# Fitting a nanobody to an HNH endonuclease

A phenylalanine sits on a loop of an HNH endonuclease from Bacteroidota, and the nanobody designed against it gathers CDR1 and framework side chains around that ring. What does the surrounding surface ask of a binder? Every structure and binding outcome here is computed, and none is measured.

Target: MRKGISAKLKQQIALRANFRCEYCLLPDKVSFYNFHIDHIRSLKHGGSSEVDNLAYCCPDCNHFKGTDIGSYTIDDELVRFFNPRIELWKDNFEIINGLILSKTDIAKVTEQIFKFNDVDRVIFRIELIKLGLY

Starting nanobody: EVQLVESGGGVVQPGGSLRLSCAASGSIFIIREMAWYRQAPGKQRELVALILGGDITESADSVKGRFTISRVNAKDTVYLQMNSLRPEDTALYYCYMRILRSDGLGVYWGQGTLVTVSS

Predicted structure:
């Protein structure tokens, strides 16, 4: 039976992420629930539990990502999700009025599957921006 | 389906206190935000107070120092402690929550509970 991720390692991953979801940038302090440690390449698809395959992840992004590792563009090209260990968020995404806009195919498939721009997620980010919390 | 049920409204003299409660029931995965809104006759519905994770709360300026929003760790229940009530606090008070269900996100409102502050 593989051993789970230790509390010490979870804290190290949270600190590395500056206590924000590494996919949608939601701060953990606004959540009623603990954030997850996401296997970027999921265990189902042979991902490791090493720190270079782990991301700090809010409950929403964790829920929508599941064990998926990529999806198809509109042109039917298979593309992997954004990987916060090897890519810069700013190179792939931009925040405008609570929307997370995608600059690349990797960003687009990530945004769509993770549902970054579901209307209630956008409204919540707009509220957090007004409160100075996003 | 998710339902919000408010209680604790009533008639009280100026300077009095009331405690409103709201319980959520149904298919709840993640509660994202809890809040109280109010609507007085002829006015728009306004935020009274909200609570997020941690100790983060916000209140309307008109109620700061008098009203306190809180949540019990027993889950899915939010309170509004209303002290030093004034006639202008007379309104229908609505519970509000943003909730992720397994099949999507939603905003939920209670039916409202009436608070009347009069001599």
């Amino acid at each position: 039976m593989r051993k789970g991720i230790s509390a010490k390692l979870k804290q190290q991953i949270a600190l590395r992420a500056n206590f924000r979801c590494e996919y949608c940038l939601l701060p953990d302090k606004v959540s009623f629930y603990n954030f997850h440690i996401d296997h970027i390449r999921s265990l189902k698809h042979g991902g490791s539990s090493e720190v270079d395959n782990l991301a700090y992840c809010c409950p929403d992004c964790n829920h929508f990502k599941g064990t998926d590792i990529g999806s198809y563009t509109i042109d039917d090209e298979l593309v992997r999700f954004f990987n916060p260990r090897i890519e810069l968020w700013k190179d792939n995404f931009e925040i405008i009025n609570g929307l997370i806009l995608s600059k690349t195919d990797i960003a687009k498939v990530t945004e769509q599957i993770f549902k970054f721009n579901d209307v209630d997620r956008v409204i919540f980010r707009i509220e957090l921006i007004k409160l100075g919390l996003y | 389906e998710v339902q919000l049920v408010e209680s604790g409204g009533g008639v009280v003299q100026p300077g009095g206190s009331l405690r409103l409660s709201c319980a959520a029931s149904g298919s709840i995965f993640i509660i994202r935000e809890m809040a109280w809104y109010r609507q007085a006759p002829g006015k728009q519905r306004e935020l009274v107070a909200l609570i997020l994770g941690g100790d983060i709360t916000e209140s309307a300026d008109s109620v700061k120092g008098r009203f306190t929003i809180s949540r019990v760790n027993a889950k899915d229940t939010v309170y509004l402690q209303m002290n030093s009530l004034r006639p202008e606090d007379t309104a229908l008070y609505y519970c509000y929550m943003r909730i992720l269900r397994s099949d999507g996100l939603g905003v939920y409102w209670g039916q409202g509970t009436l608070v009347t502050v009069s001599s």

Residues are numbered sequentially along each chain, without an antibody numbering scheme. The phenylalanine is target Phe32. Around it, CDR1 reaches target Asp60 and His63, CDR2 covers a hydrophobic patch including target Val30 and Phe124, and CDR3 meets target Asp120.

Each candidate makes one or two replacements in the current lead, the best nanobody so far.

## The loops around target Phe32

What happens on changing Phe29 to Leu and Leu52 to His?

Prediction: Computed binding goes down sharply, and the model finds no reliable placement for the nanobody. In the lead, Phe29 rests against target His63, and Leu52 against target Val30 and Phe124. Losing an aromatic contact or putting a polar ring in a greasy patch could each be responsible.

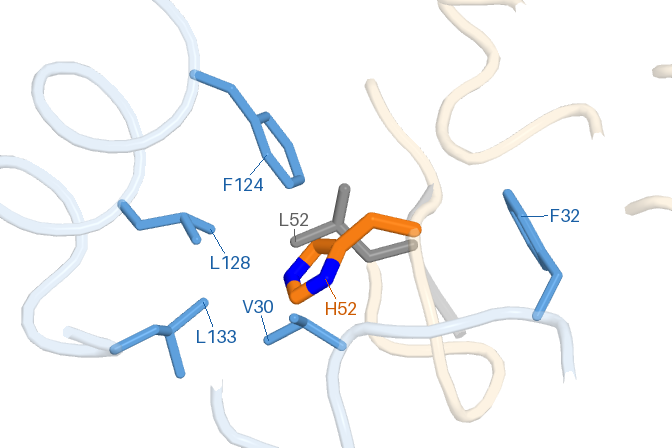
Leu52 to His overlaid on the lead's pose near target Val30 and Phe124, with the old side chain gray, the new one orange and target residues blue. Each close-up shows one of several predicted models, with close polar atoms joined by dashes; some don't hold up in repeat predictions, and the text doesn't count them.

How does Gly54 to Ile fare?

Prediction: It scores far below the lead, with no trustworthy bound structure. Gly54 only grazes target Lys29 and Ser31, so its value may lie in letting CDR2 turn in a way that a branched side chain resists.

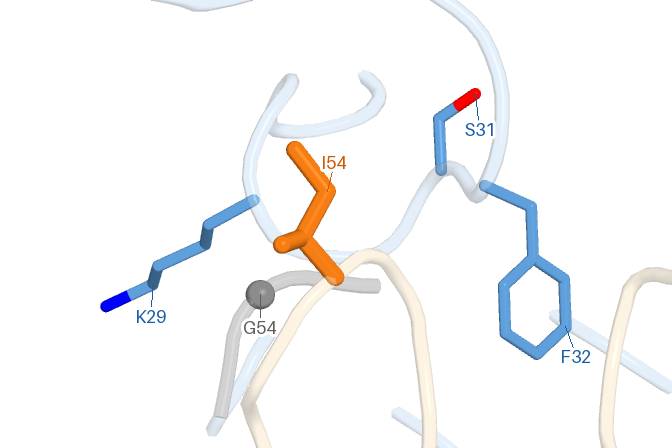
Gly54 to Ile beside target Lys29, Ser31 and Phe32.

What about Phe29 to Trp with Arg32 to Leu?

Prediction: The pair is predicted to be very damaging, leaving the docking uncertain. Leucine cannot keep Arg32's salt bridge to target Asp60, and tryptophan needs more room against target His63. Either could explain the loss.

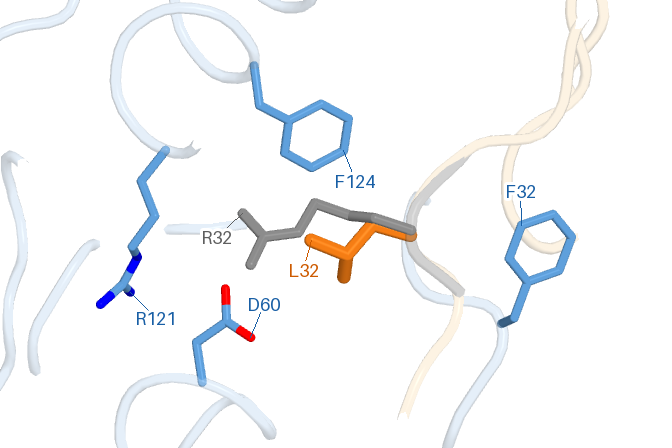
Arg32 to Leu among target Phe32, Asp60, Arg121 and Phe124.

Where do Gly53 to Asp and Leu105 to Met take the design?

Prediction: Predicted binding is much weaker, and no convincing complex emerges. Gly53 forms a backbone-to-backbone hydrogen bond with target Val30, a close approach that may leave no space for aspartate. Leu105 lies against target Asp120 and Arg121, and its replacement may also contribute.

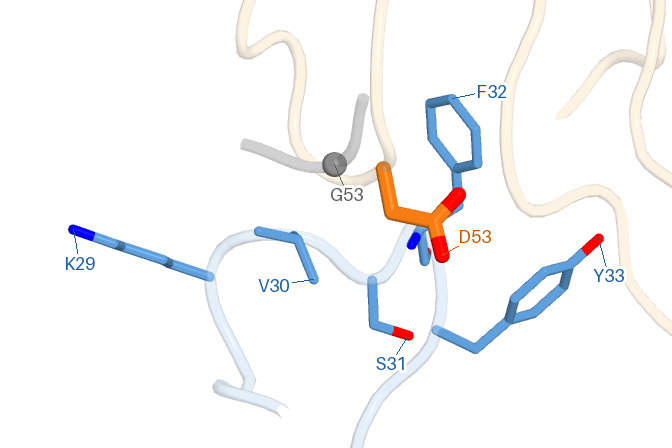
Gly53 to Asp overlaid on the lead's pose, beside target Lys29 through Tyr33.

What follows from Ile31 to Leu and Gly106 to Trp?

Prediction: This candidate is far less likely to bind, by the model, which cannot place it securely. Ile31 touches target Phe32 and makes a backbone hydrogen bond to target Tyr33, while Gly106's backbone bonds to target Asp120. Altered branching or a bulky new ring might disturb those fits.

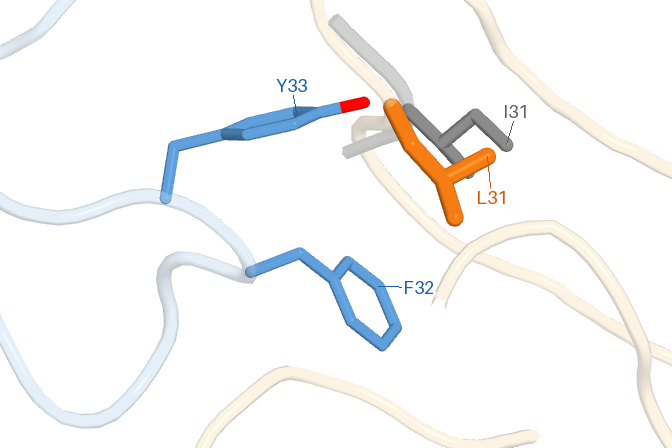
Ile31 to Leu next to target Phe32 and Tyr33.

## Around target Phe124

What does Glu33 to Val do?

Prediction: It is predicted to be tolerated, with no real gain, so Glu33 stays. Valine removes a negative charge close to target Glu127. Binder Arg98 switches its salt bridge from target Asp120 to Glu127, and binder Arg32 picks up Asp120, but binder Leu52 loses its hold on target Val30 and Phe124. The gains and losses may cancel.

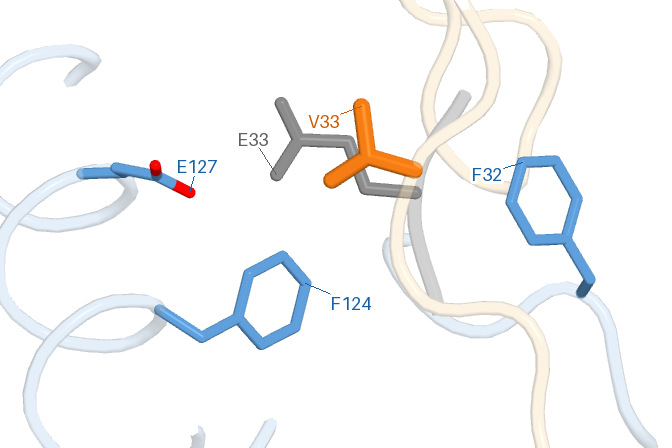
Glu33 to Val near target Phe32, Phe124 and Glu127.

How do Leu52 to Phe and Gly106 to Arg compare with the lead?

Prediction: They score far below it, and the binding orientation is unresolved. Both add bulk where the nanobody already meets the target, at Val30 and Phe124 for the first and Asp120 for the second. Crowding is a plausible cause.

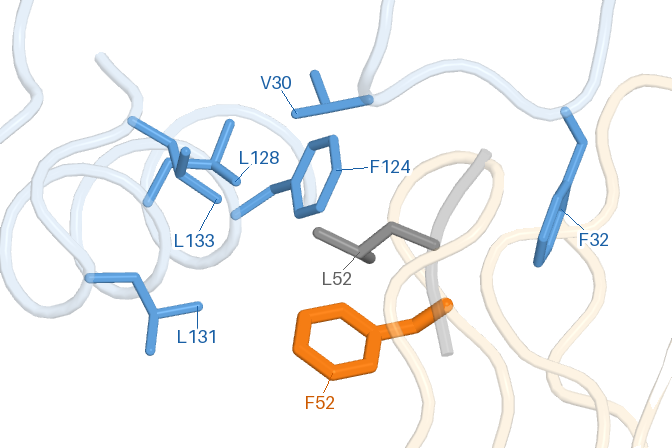
Leu52 to Phe among target Val30, Phe32, Phe124 and Leu128.

And Gly53 to Asn?

Prediction: Computed binding falls steeply, with no dependable pose. Asparagine is uncharged, which suggests that size or backbone shape matters where Gly53 bonds to target Val30.

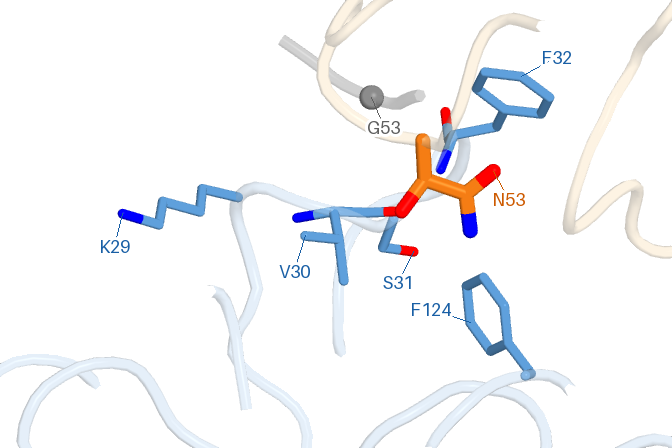
Gly53 to Asn beside target Lys29, Val30, Ser31 and Phe32.

What comes of Arg32 to Asn?

Prediction: Predicted binding is much stronger, and this becomes the current lead. Arginine pairs with target Asp60 but also sits near the positive target Arg121. Asparagine hydrogen-bonds to Asp60 and still touches target Phe124, probably relieving the repulsion while keeping a polar link that the earlier leucine could not offer.

CDR3 adjusts too. Its Leu100 now leans on target His63 and its Ser102 gains a backbone hydrogen bond to that histidine, while its Gly106 lets go of target Asp120.

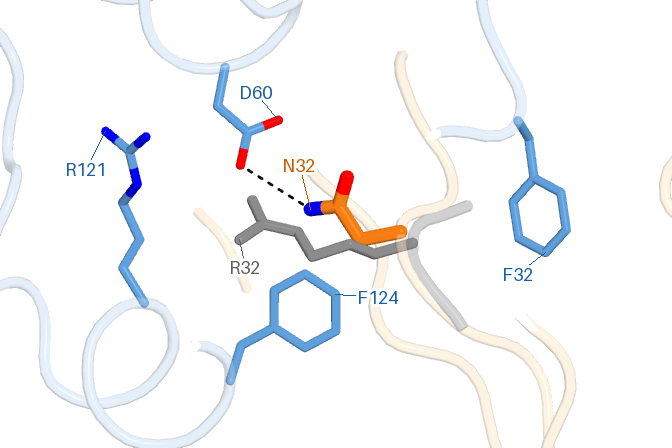
Arg32 to Asn among target Phe32, Asp60, Arg121 and Phe124.

## CDR2 and the patch at target Val30

With Asn32 in place, what do Glu33 to Asn and Gly53 to Phe bring?

Prediction: They are predicted to be severely damaging, and the complex loses definition. Glu33 lies against target Phe124 in this lead, and Gly53 still bonds to target Val30. The earlier result at position 53 casts suspicion on the phenylalanine, though this pair cannot separate the effects.

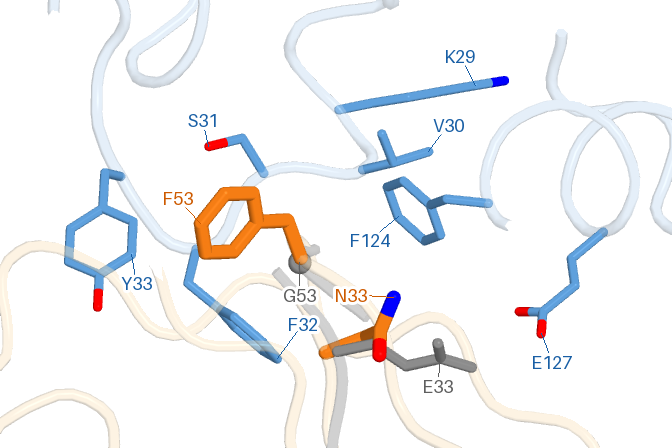
Gly53 to Phe and Glu33 to Asn overlaid on the lead's pose, near target Val30, Phe32, Phe124 and Glu127.

What is the effect of Gly53 to Ser?

Prediction: The nanobody is much less likely to bind, by the model, and has no settled position. Even a small side chain seems too much beside the target Val30 backbone, or the loop may need angles that glycine adopts most easily.

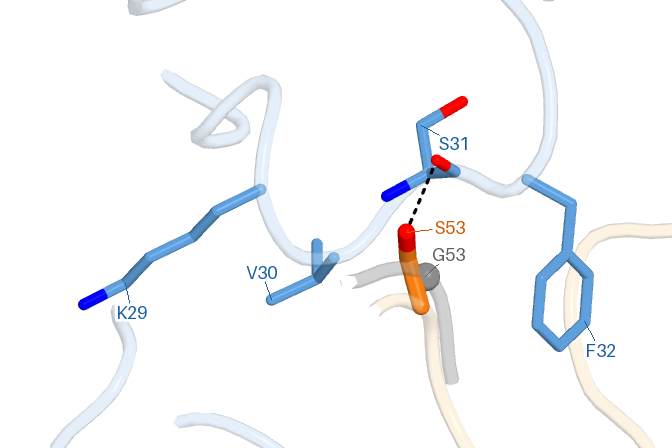
Gly53 to Ser beside target Lys29 through Phe32.

How does the interface respond to Leu52 to Lys?

Prediction: Computed binding drops a long way, without a credible docked structure. Leucine suits the nonpolar target Val30 and Phe124, whereas lysine would presumably pay to bury its charge there.

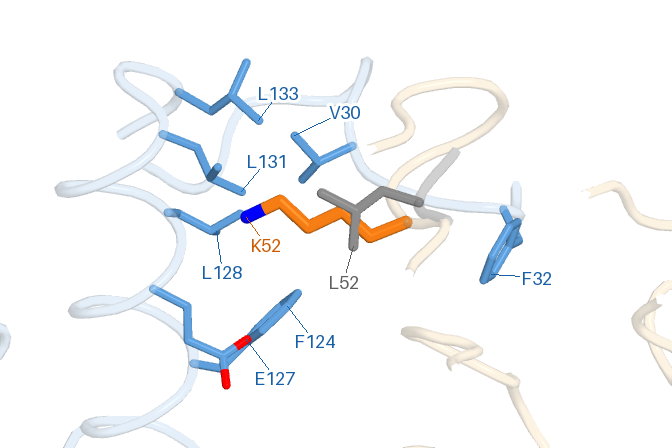
Leu52 to Lys overlaid on the lead's pose, near target Val30, Phe124, Glu127 and Leu128.

## The helices bearing target His63 and Asp120

What changes with Leu100 to Phe?

Prediction: Predicted binding is far weaker. Both side chains contact target Asp60, His63 and Phe64, but binder Arg98 loses its hydrogen bond to the backbone of target Asp120. The ring may displace CDR3, although the contacts hardly explain so large a drop.

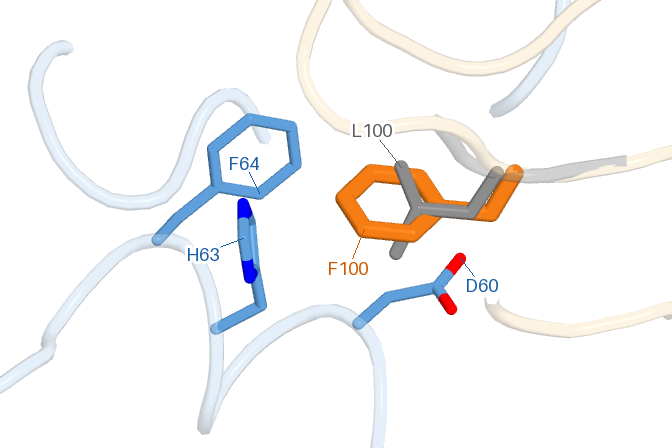
Leu100 to Phe against target Asp60, His63 and Phe64.

Where do Ile30 to Val and Glu58 to Lys land?

Prediction: They score about level with the lead and are not kept. Valine preserves the contacts with target Tyr33 and Pro59, and lysine, like glutamate, lies along target Leu131. That contact probably depends more on the side chain's carbon stem than on its charge.

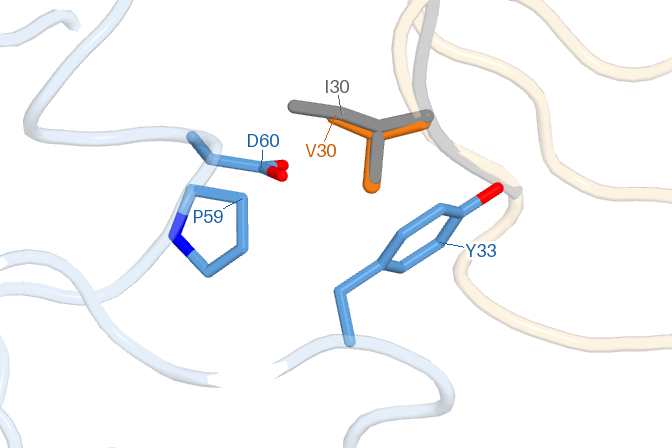
Ile30 to Val near target Tyr33, Pro59 and Asp60.

What about Leu100 to Ile?

Prediction: Computed binding goes down. Isoleucine still meets target Asp60, His63 and Phe64, but the backbone hydrogen bond from binder Ser102 to His63 disappears. Its different shape may nudge the loop out of line.

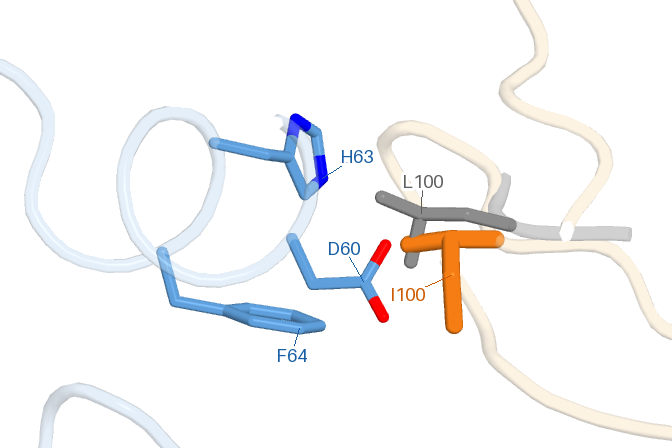
Leu100 to Ile against target Asp60, His63 and Phe64.

How do Arg98 to Tyr and Leu100 to Val fare together?

Prediction: The pair is predicted to be advantageous, and both join Asn32 in the current lead. Arg98 touches target Phe124 and bonds to the Asp120 backbone, whereas tyrosine spreads across target Asp120, Arg121 and Phe124. Val100 only brushes target Asp60, His63 and Phe64, where leucine fits closely. Meanwhile, binder Arg101 gains a backbone hydrogen bond to target His63, and binder Val107 reaches target Asp120.

A neutral ring may suit the surroundings of target Arg121, and a smaller residue 100 may let the loop settle, but neither replacement is tested alone.

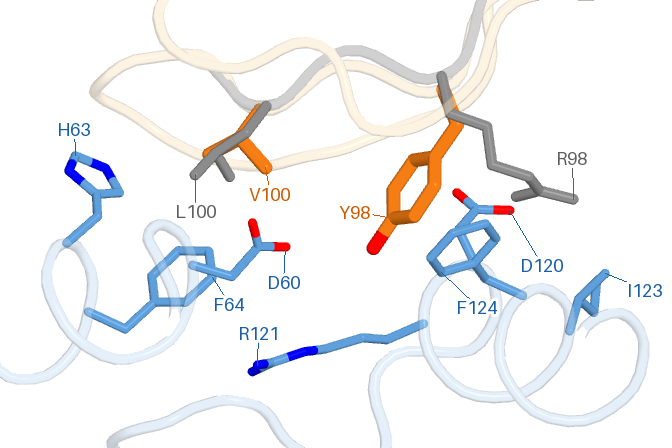
Arg98 to Tyr and Leu100 to Val near target His63, Phe64, Asp120, Arg121 and Phe124.

What results from Glu33 to Val and Tyr98 to Lys?

Prediction: This candidate scores far below the lead and cannot be placed with confidence. Both original residues touch target Phe124, and lysine lacks tyrosine's broad face. The earlier tolerance of Val33 points toward Lys98, though that result comes from a different background.

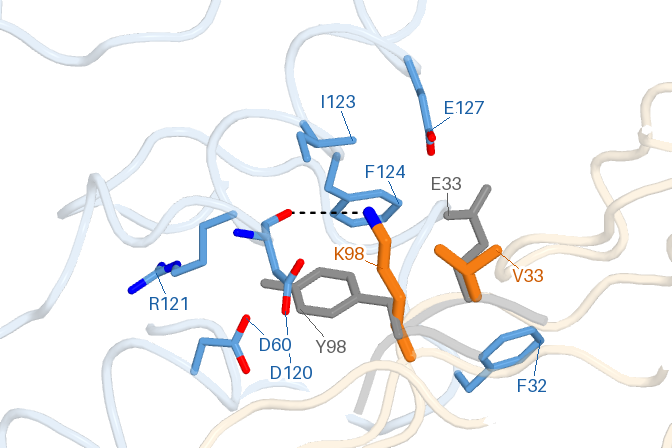
Tyr98 to Lys and Glu33 to Val near target Asp120, Arg121, Phe124 and Glu127.

## The whole interface

The best design carries Arg32 to Asn, Arg98 to Tyr and Leu100 to Val. Its predicted binding is much stronger than the starting nanobody's, and its interface is modelled with confidence.

Final nanobody: EVQLVESGGGVVQPGGSLRLSCAASGSIFIINEMAWYRQAPGKQRELVALILGGDITESADSVKGRFTISRVNAKDTVYLQMNSLRPEDTALYYCYMYIVRSDGLGVYWGQGTLVTVSS

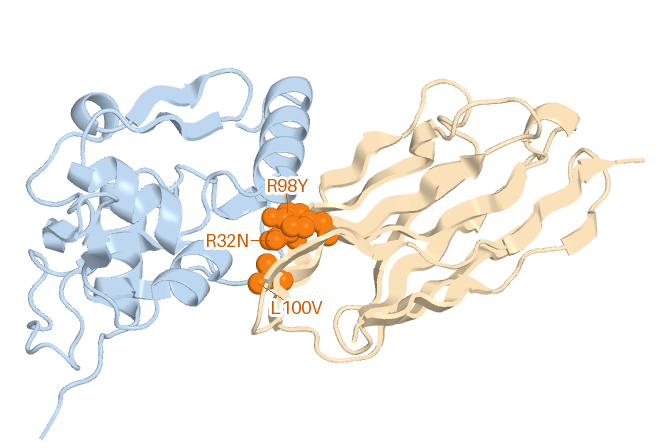
The final complex, with the target pale blue, the nanobody pale orange and side chains that differ from the start as orange spheres.

In CDR1, the predictions favor a neutral hydrogen-bonding Asn32, which engages target Asp60 without bringing a positive charge toward Arg121. Hydrophobic residues at binder positions 29 to 31 cover target Phe32, Tyr33, Pro59 and His63.

In CDR2, they favor Leu52 against target Val30 and Phe124, followed by glycines at 53 and 54. In CDR3, they favor Tyr98 combined with a small Val100, placing a ring on target Phe124 and the loop's backbone against His63.

Binder positions 30, 33 and 58 appear to allow some variation. The changes to avoid, by these predictions, are a side chain at 53, bulk at 54, a charge at 52, and phenylalanine or isoleucine at 100.